Biochemist: This site on a lipoate-protein ligase from Thermoprotei mixes acidic and basic side chains with small nonpolar patches. How does an antibody Fv pair with both charges while also covering the greasy surface?

The target sequence: MVEVEVTCRETFRSSKGKTVTVTAVIREGRVVEARLTGDFFVSDDSLFERLEATLSGRDCEGLKSLRLPRVLIGADEGEVVRALLRCLNC

The starting Fv: VH: QVQLQQSGAELVKPGASVKLSCTPSGFIFLDLYIQWVKQRPEQGLEWIGRIKARTGSTKYDPKFQGKATITADTSSNTAYLQLSSLTSEDTAVYYCASNDYMSPHPFLMAYWGQGTTVTVSS VL: DIEMTQSPSSLGVSVGEKVTMSCKSSQNLYDILNGKNELAWYQQKPGQSPKLLIYWASTRASGVPDRFTGTGSGTDFTLTISSVKAEDLAVYYCQQVLKVPYTFGAGTKLELK

Structure prediction before any mutation:
Amino acid sequence: MVEVEVTCRETFRSSKGKTVTVTAVIREGRVVEARLTGDFFVSDDSLFERLEATLSGRDCEGLKSLRLPRVLIGADEGEVVRALLRCLNC
Amino acid sequence: QVQLQQSGAELVKPGASVKLSCTPSGFIFLDLYIQWVKQRPEQGLEWIGRIKARTGSTKYDPKFQGKATITADTSSNTAYLQLSSLTSEDTAVYYCASNDYMSPHPFLMAYWGQGTTVTVSS
Amino acid sequence: DIEMTQSPSSLGVSVGEKVTMSCKSSQNLYDILNGKNELAWYQQKPGQSPKLLIYWASTRASGVPDRFTGTGSGTDFTLTISSVKAEDLAVYYCQQVLKVPYTFGAGTKLELK
Repeated sequence: MVEVEVTCRETFRSSKGKTVTVTAVIREGRVVEARLTGDFFVSDDSLFERLEATLSGRDCEGLKSLRLPRVLIGADEGEVVRALLRCLNC
Repeated sequence: QVQLQQSGAELVKPGASVKLSCTPSGFIFLDLYIQWVKQRPEQGLEWIGRIKARTGSTKYDPKFQGKATITADTSSNTAYLQLSSLTSEDTAVYYCASNDYMSPHPFLMAYWGQGTTVTVSS
Repeated sequence: DIEMTQSPSSLGVSVGEKVTMSCKSSQNLYDILNGKNELAWYQQKPGQSPKLLIYWASTRASGVPDRFTGTGSGTDFTLTISSVKAEDLAVYYCQQVLKVPYTFGAGTKLELK
């Protein structure tokens, strides 16, 4: 059986000044992969990789309950989560 | 049931290369990180590196750069570890391990393969 | 690299005894993304693959008996077996999973008398 995957891509100007593109692969109401690109900076490459990985495997409730510390510079983690919620239509 | 099936034992000569395989079952392969660990006889565990199956993105311990190459083949749902320019120091058991897709802990080695013994002898 | 130091290297114990073993990291293992210490414990019985016992310093993996308890935070961690059984003969490894390379300790070998 072929499972339906949808790629969602959201590009926005963060309230913190940089441009962010959120790319999500979605299957069965879950974000199975998330990637963040743009002209923002990261305070720690290890934390950034873990940030992207932490967004994986989450459904709407998992994303709504998520509280992320500051990892990005020029972008806001809350705005990223909200973009993913829009990708899931929740 | 979740299993990581590894390829069989290898007896190889110094200077050769070997390619080891790891095939998960019970998971969607594209959702996994596959990691490799070395254990020499009567010694501890050494982390080699990992691959994200969906993208092929890899990370290595610098000590294994140039020695180890980790790849994934999505058509066969199999990860590979290639070891080049083999020496006696490469004689070891090599394990693959994976995360649990349903857990938000992608770098945890939740499940382990049975190990593949590589013996380098002249 | 984050260095992981385990002590003691070996322990001899009798069935029913309480044992503790130490794992220290050269850097704080607290992961600000999830509020957990990224420290795992593995059991490797003779001739077998490692088996995950504990992750996030204190969370038991599925199927792991209550006698195994992980404690600690930051840089200092402890695995405790409250009442050792003969089947607990193994080498116990800690591992940090915070920063690449995900380094292991050298192991603590548990030997039964």

Structural biologist: Its heavy chain (HC) faces the target's strands and part of a helix, while its light chain (LC) meets that helix and a nearby loop. All structures and outcomes here are computational predictions, unconfirmed by experiment. Numbering runs sequentially along each chain. Binder residues carry HC or LC, and unprefixed residues are the target's.

Biochemist: With HC Y33→R in CDR-H1, would the complex be more or less stable?

Structural biologist: Far more stable, the prediction says, and this becomes the working design. The tyrosine only grazes A53, and the arginine has no steady partner. Elsewhere, LC D31 gains packing against R50 and HC K52 loses its packing on E33. These contacts don't explain so large a gain.

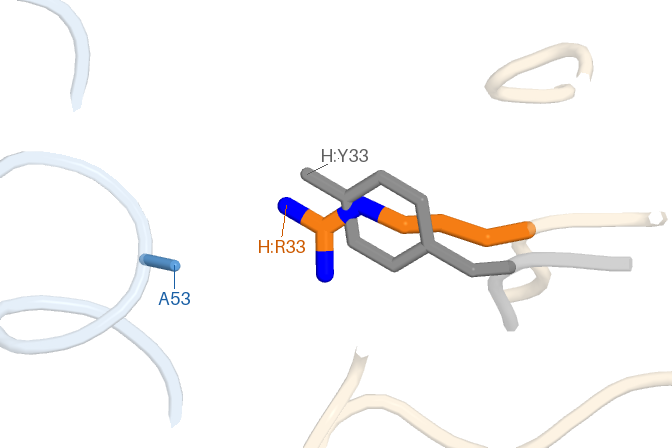
HC Y33→R near target A53, with the old side chain gray, the new one orange and target residues blue. In every panel, a dashed line is a polar contact in that particular model; a bond that most other predictions lack is treated as absent in the text.

Biochemist: Does HC F107→N, in CDR-H3, strengthen or weaken the complex?

Structural biologist: It is predicted to weaken it. The phenylalanine rests against E49 on the helix, whereas asparagine just brushes A53. A salt bridge appears between HC R33 and E49, but apparently cannot make up for losing the ring's broad nonpolar face. We keep the phenylalanine.

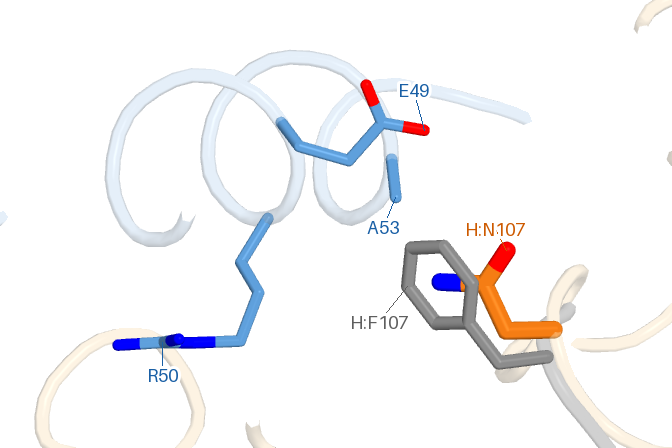
HC F107→N with target E49, R50 and A53.

Biochemist: Would you expect HC R54→K, LC L33→I and LC E38→V together to help engagement?

Structural biologist: No, they should hinder it, so none stays. In CDR-H2, lysine keeps the arginine's salt bridge to E5 but loses the one to E33 and the packing on V25. In CDR-L1, valine gives up the glutamate's bridge to R50. Isoleucine adds L47 and T54 to the leucine's contacts with R50, L51 and P69, and LC N34 gains a hydrogen bond to T54. The lost charge pairs may outweigh those additions.

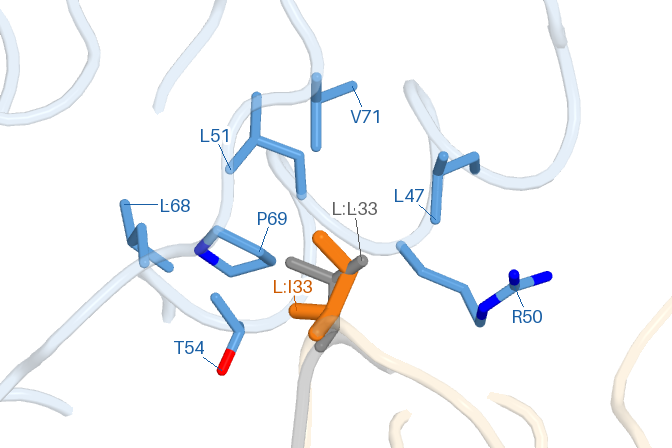
LC L33→I with target L47, R50, L51, T54 and P69.

Biochemist: Do HC I28→L, LC L33→E and LC E38→Q impair binding?

Structural biologist: Yes, predicted binding is badly impaired, and all are dropped. HC position 28 shifts from R27 to E3. Neutral glutamine scarcely reaches R50, where LC E38 forms a salt bridge. The new LC E33 lies against L68 and P69, probably a poor setting for a charge, and LC I32 loses L47 and P69. HC R33 does gain a hydrogen bond to S56.

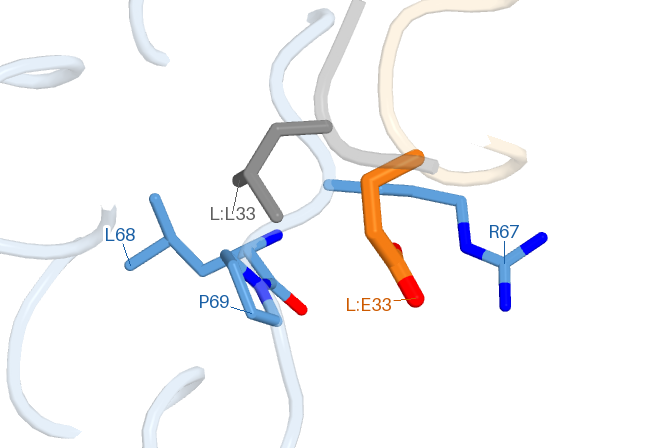
LC L33→E with target R67, L68 and P69, the old binder laid onto the new pose.

Biochemist: If HC D31→S, HC K52→R and HC Y101→F went in, what would happen to stability?

Structural biologist: It is predicted to fall sharply, so the working design stands. Serine removes a like-charge approach to E5, but also the aspartate's salt bridge with R27. Either base at HC position 52 only skims E33. Phenylalanine keeps the tyrosine's contact with V32 and loses G57. The missing bridge is a plausible cause, though the edits can't be separated.

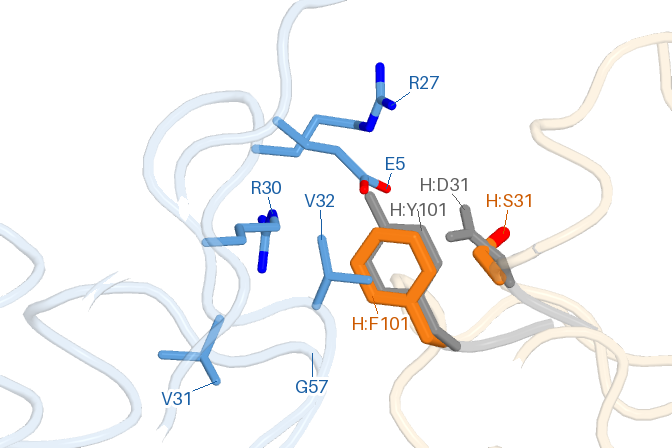
HC Y101→F and HC D31→S with target E5, R27, V32 and G57.

Biochemist: Does LC L33→Q alone strengthen or weaken the complex?

Structural biologist: It weakens it greatly in the prediction, and is discarded. Glutamine still lies against R50, L51 and P69, and even adds hydrogen bonds to the backbone of L47 and L51. But LC I32 loses L47, and LC D31 stops packing against R50. I infer that burying an amide in this largely nonpolar patch costs more than its hydrogen bonds return.

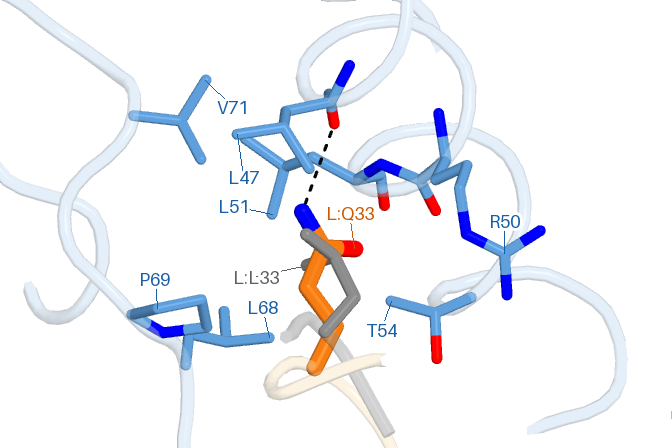
LC L33→Q with target L47, R50, L51 and P69.

Biochemist: Would you expect LC L33→Y to help?

Structural biologist: No, it should hinder engagement, so leucine stays. Tyrosine keeps the leucine's partners and reaches T54 and L68 as well. Touching more doesn't guarantee a better fit, and the rigid ring may be too bulky between helix and loop.

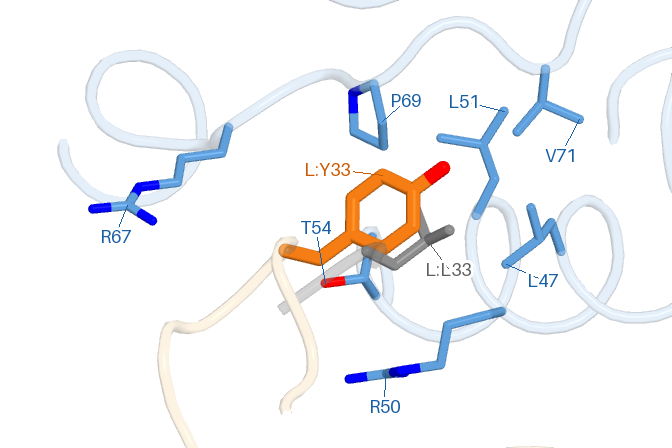
LC L33→Y with target R50, L51, T54 and P69.

Biochemist: Do HC F107→I, LC L33→W and LC V97→I impair binding?

Structural biologist: Yes, severely by the prediction, and none is kept. HC position 107 trades E49 for A53. Tryptophan extends to T54, L68 and V71, while its neighbor LC I32 loses L47, which may indicate crowding. In CDR-L3, LC position 97 keeps its backbone hydrogen bond to R50. HC R33 pairs with E49 and HC D31 meets V32, without rescuing the set.

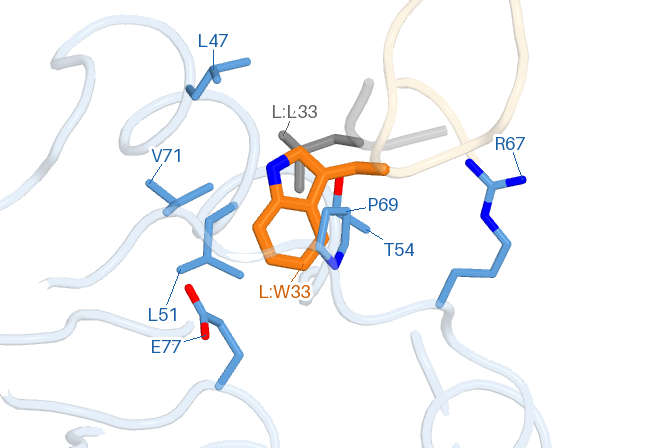
LC L33→W with target L47, L51, T54, P69 and V71.

Biochemist: With HC R50→Y, HC Y101→F and LC I32→D, would the complex be more or less stable?

Structural biologist: Much less stable, as computed, so we leave them out. The variant has no reliable pose, so I can describe only what is at stake. HC R50 forms a salt bridge with E49, which tyrosine cannot. HC Y101 covers V32 and G57, and LC I32 lies on L47 and P69, unlikely company for aspartate.

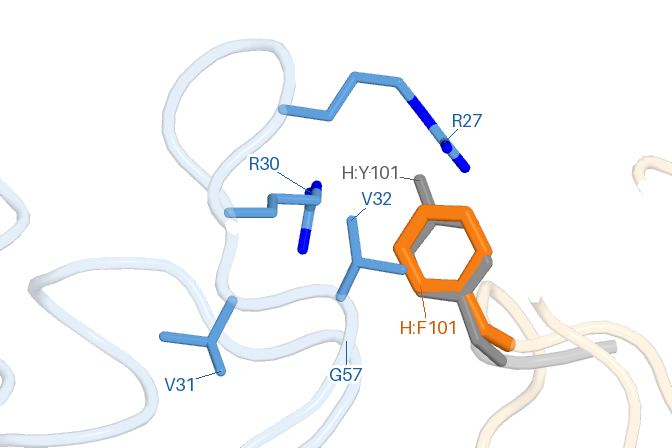
HC Y101→F with target R30, V31, V32 and G57.

Biochemist: Do HC P106→K, LC L33→V and LC G35→K strengthen or weaken the complex?

Structural biologist: They are predicted to strengthen it, and all enter the working design. HC K106 packs against S56, where proline only grazes A53. The compact valine holds R50 and P69, exchanging L51 for T54. LC K35 gives a hydrogen bond to the backbone of R67, where glycine has no steady contact.

Around them, HC R33 pairs with E49, LC N34 bonds to T54, and LC L98 makes a backbone hydrogen bond to S46. Some packing goes: HC Y101 on V32, HC M102 on R30 and LC D31 on R50. The added polar links may explain the gain, but no single edit can claim it.

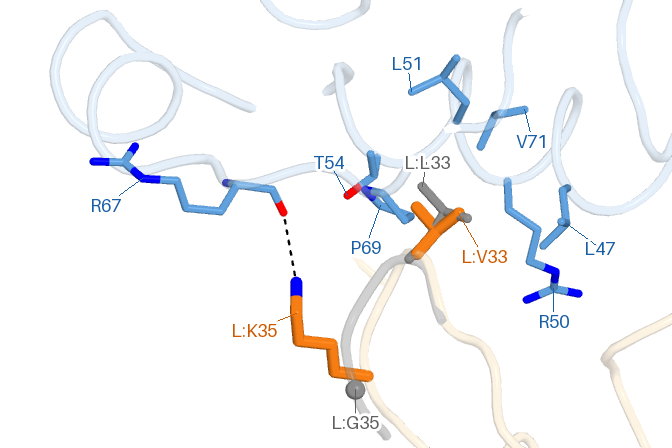
LC L33→V and LC G35→K with target R50, T54, R67 and P69.

Biochemist: Would you expect HC D31→N, HC F107→P and LC V97→T to help engagement?

Structural biologist: No, they should hinder it greatly, and are set aside. No trustworthy pose emerges. Asparagine lacks the charge that pairs HC D31 with R27, and proline lacks the ring face that HC F107 lays across E49, R50 and A53. LC V97 binds R50 through a backbone hydrogen bond, so threonine's effect is harder to judge.

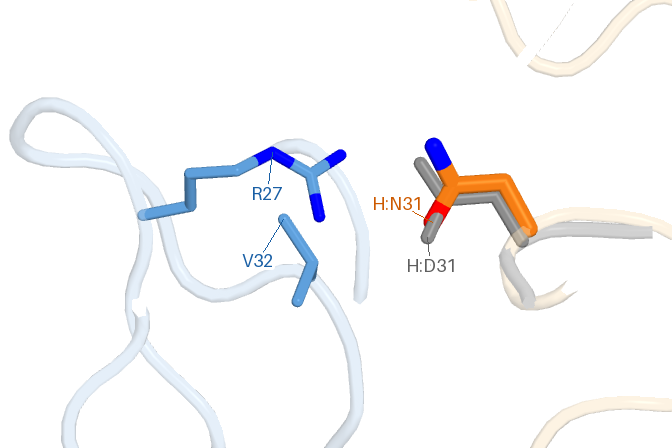
HC D31→N with target R27 and V32, the variant laid onto the earlier design's pose.

Biochemist: Does HC R54→N impair binding?

Structural biologist: Yes, the predicted loss is large, so arginine stays. It forms a salt bridge with E5 and lies along V25 and E33, while asparagine hardly reaches E33. Length and positive charge seem to matter more here than the nearby like charge of R27.

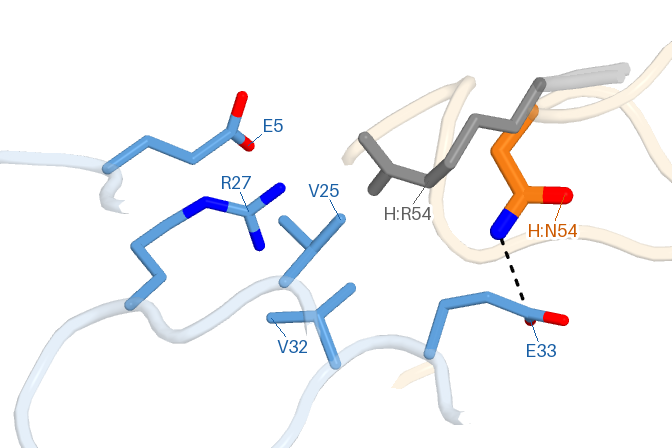
HC R54→N with target E5, V25, R27 and E33.

Biochemist: If HC Y101→I went in, would the complex be more or less stable?

Structural biologist: More stable in the prediction, and the edit joins the working design. The tyrosine by now has no steady contact, whereas isoleucine settles against V32. Next door, HC M102 gains R30, V32 and G57. A smaller, branched side chain probably lets this stretch of CDR-H3 sit more snugly on the strand.

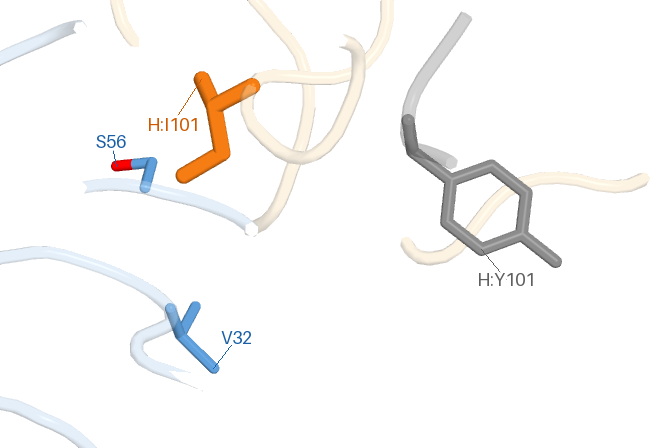
HC Y101→I with target V32 and S56, the old binder laid onto the new pose.

Biochemist: Do HC D31→T, HC F107→Y and LC K35→D strengthen or weaken the complex?

Structural biologist: The prediction is that they weaken it, so they are dropped. Threonine loses the salt bridge to R27, and aspartate loses the lysine's hydrogen bond to the R67 backbone. Tyrosine covers R50 and A53 just as phenylalanine does, so I suspect the polar losses. New packing of HC I28 on R27 and HC I101 on S56 doesn't appear to compensate.

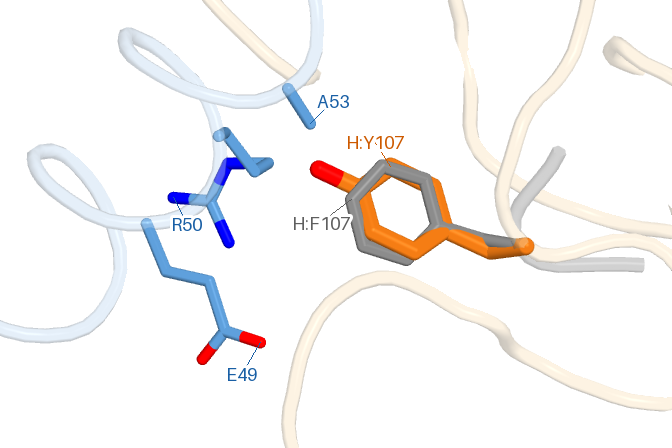
HC F107→Y with target E49, R50 and A53.

Biochemist: Would you expect LC N37→D to help?

Structural biologist: No, predicted engagement seems unaffected. Neither side chain at this CDR-L1 position has a steady contact with the target, so the added charge presumably finds no partner. We keep asparagine.

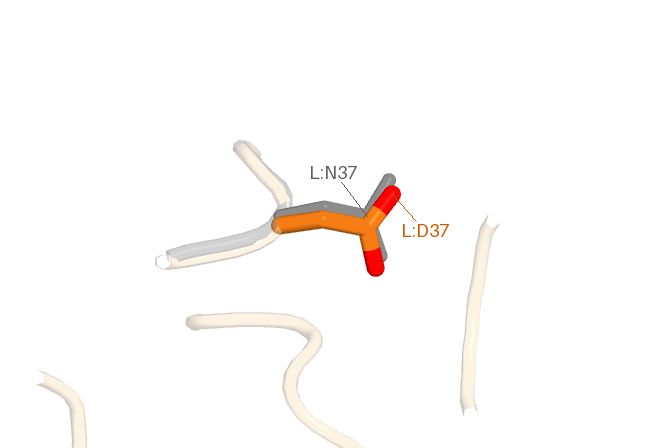
LC N37→D, with no target residue close enough to draw.

Biochemist: Does HC M109→P impair binding?

Structural biologist: No, predicted binding is left about intact. Neither residue makes steady contact with the target, and CDR-H3 seems to tolerate proline's restraint here. With nothing gained, methionine stays.

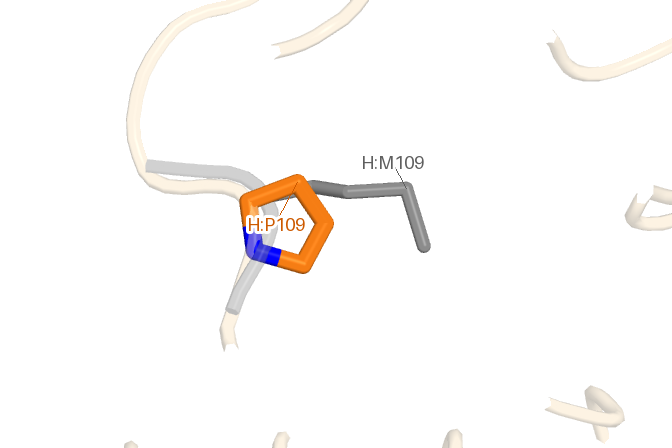
HC M109→P, with no target residue near enough to be shown.

Biochemist: Which design comes out best overall?

Structural biologist: The one carrying HC Y33→R, HC Y101→I, HC P106→K, LC L33→V and LC G35→K. It is predicted to bind far better than the start, with a confidently modelled interface.

Its sequence: VH: QVQLQQSGAELVKPGASVKLSCTPSGFIFLDLRIQWVKQRPEQGLEWIGRIKARTGSTKYDPKFQGKATITADTSSNTAYLQLSSLTSEDTAVYYCASNDIMSPHKFLMAYWGQGTTVTVSS VL: DIEMTQSPSSLGVSVGEKVTMSCKSSQNLYDIVNKKNELAWYQQKPGQSPKLLIYWASTRASGVPDRFTGTGSGTDFTLTISSVKAEDLAVYYCQQVLKVPYTFGAGTKLELK

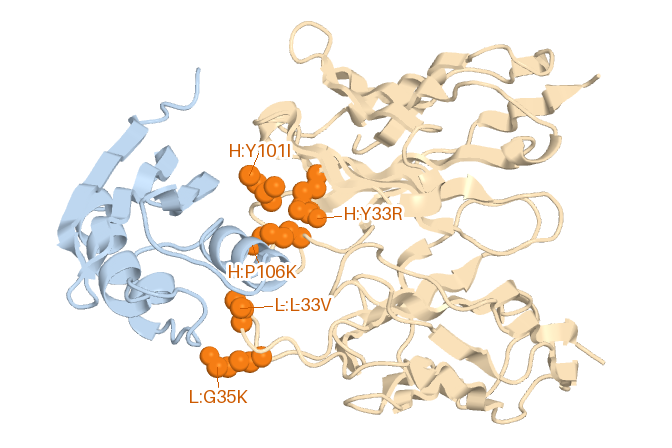
The final complex, with the target pale blue, the binder pale orange and side chains that differ from the start as orange spheres.

Biochemist: So what does this target want from a binder?

Structural biologist: The predictions favor matched charges beside well-fitted nonpolar contacts. E49 takes the arginines HC R33 and HC R50, E5 takes HC R54, and E33 takes HC K52. The target's bases pair with acids: R27 with HC D31, and R50 with LC D31 and LC E38. Hydrogen bonds line the edges, from HC K106 and LC K35 to the backbone of A53 and R67, from LC N34 to T54, and from backbone bonds involving LC V97 and LC L98 to R50.

For packing, they favor an aromatic ring at HC position 107 over R50 and A53, HC I101 and HC M102 around V32, and compact aliphatic residues at LC positions 32 and 33 against P69. They disfavor polar or bulky aromatic side chains at LC position 33, and short polar ones at HC positions 54 and 107. Removing the acids at HC D31 or LC E38 also looks costly, though that evidence comes only from combined edits.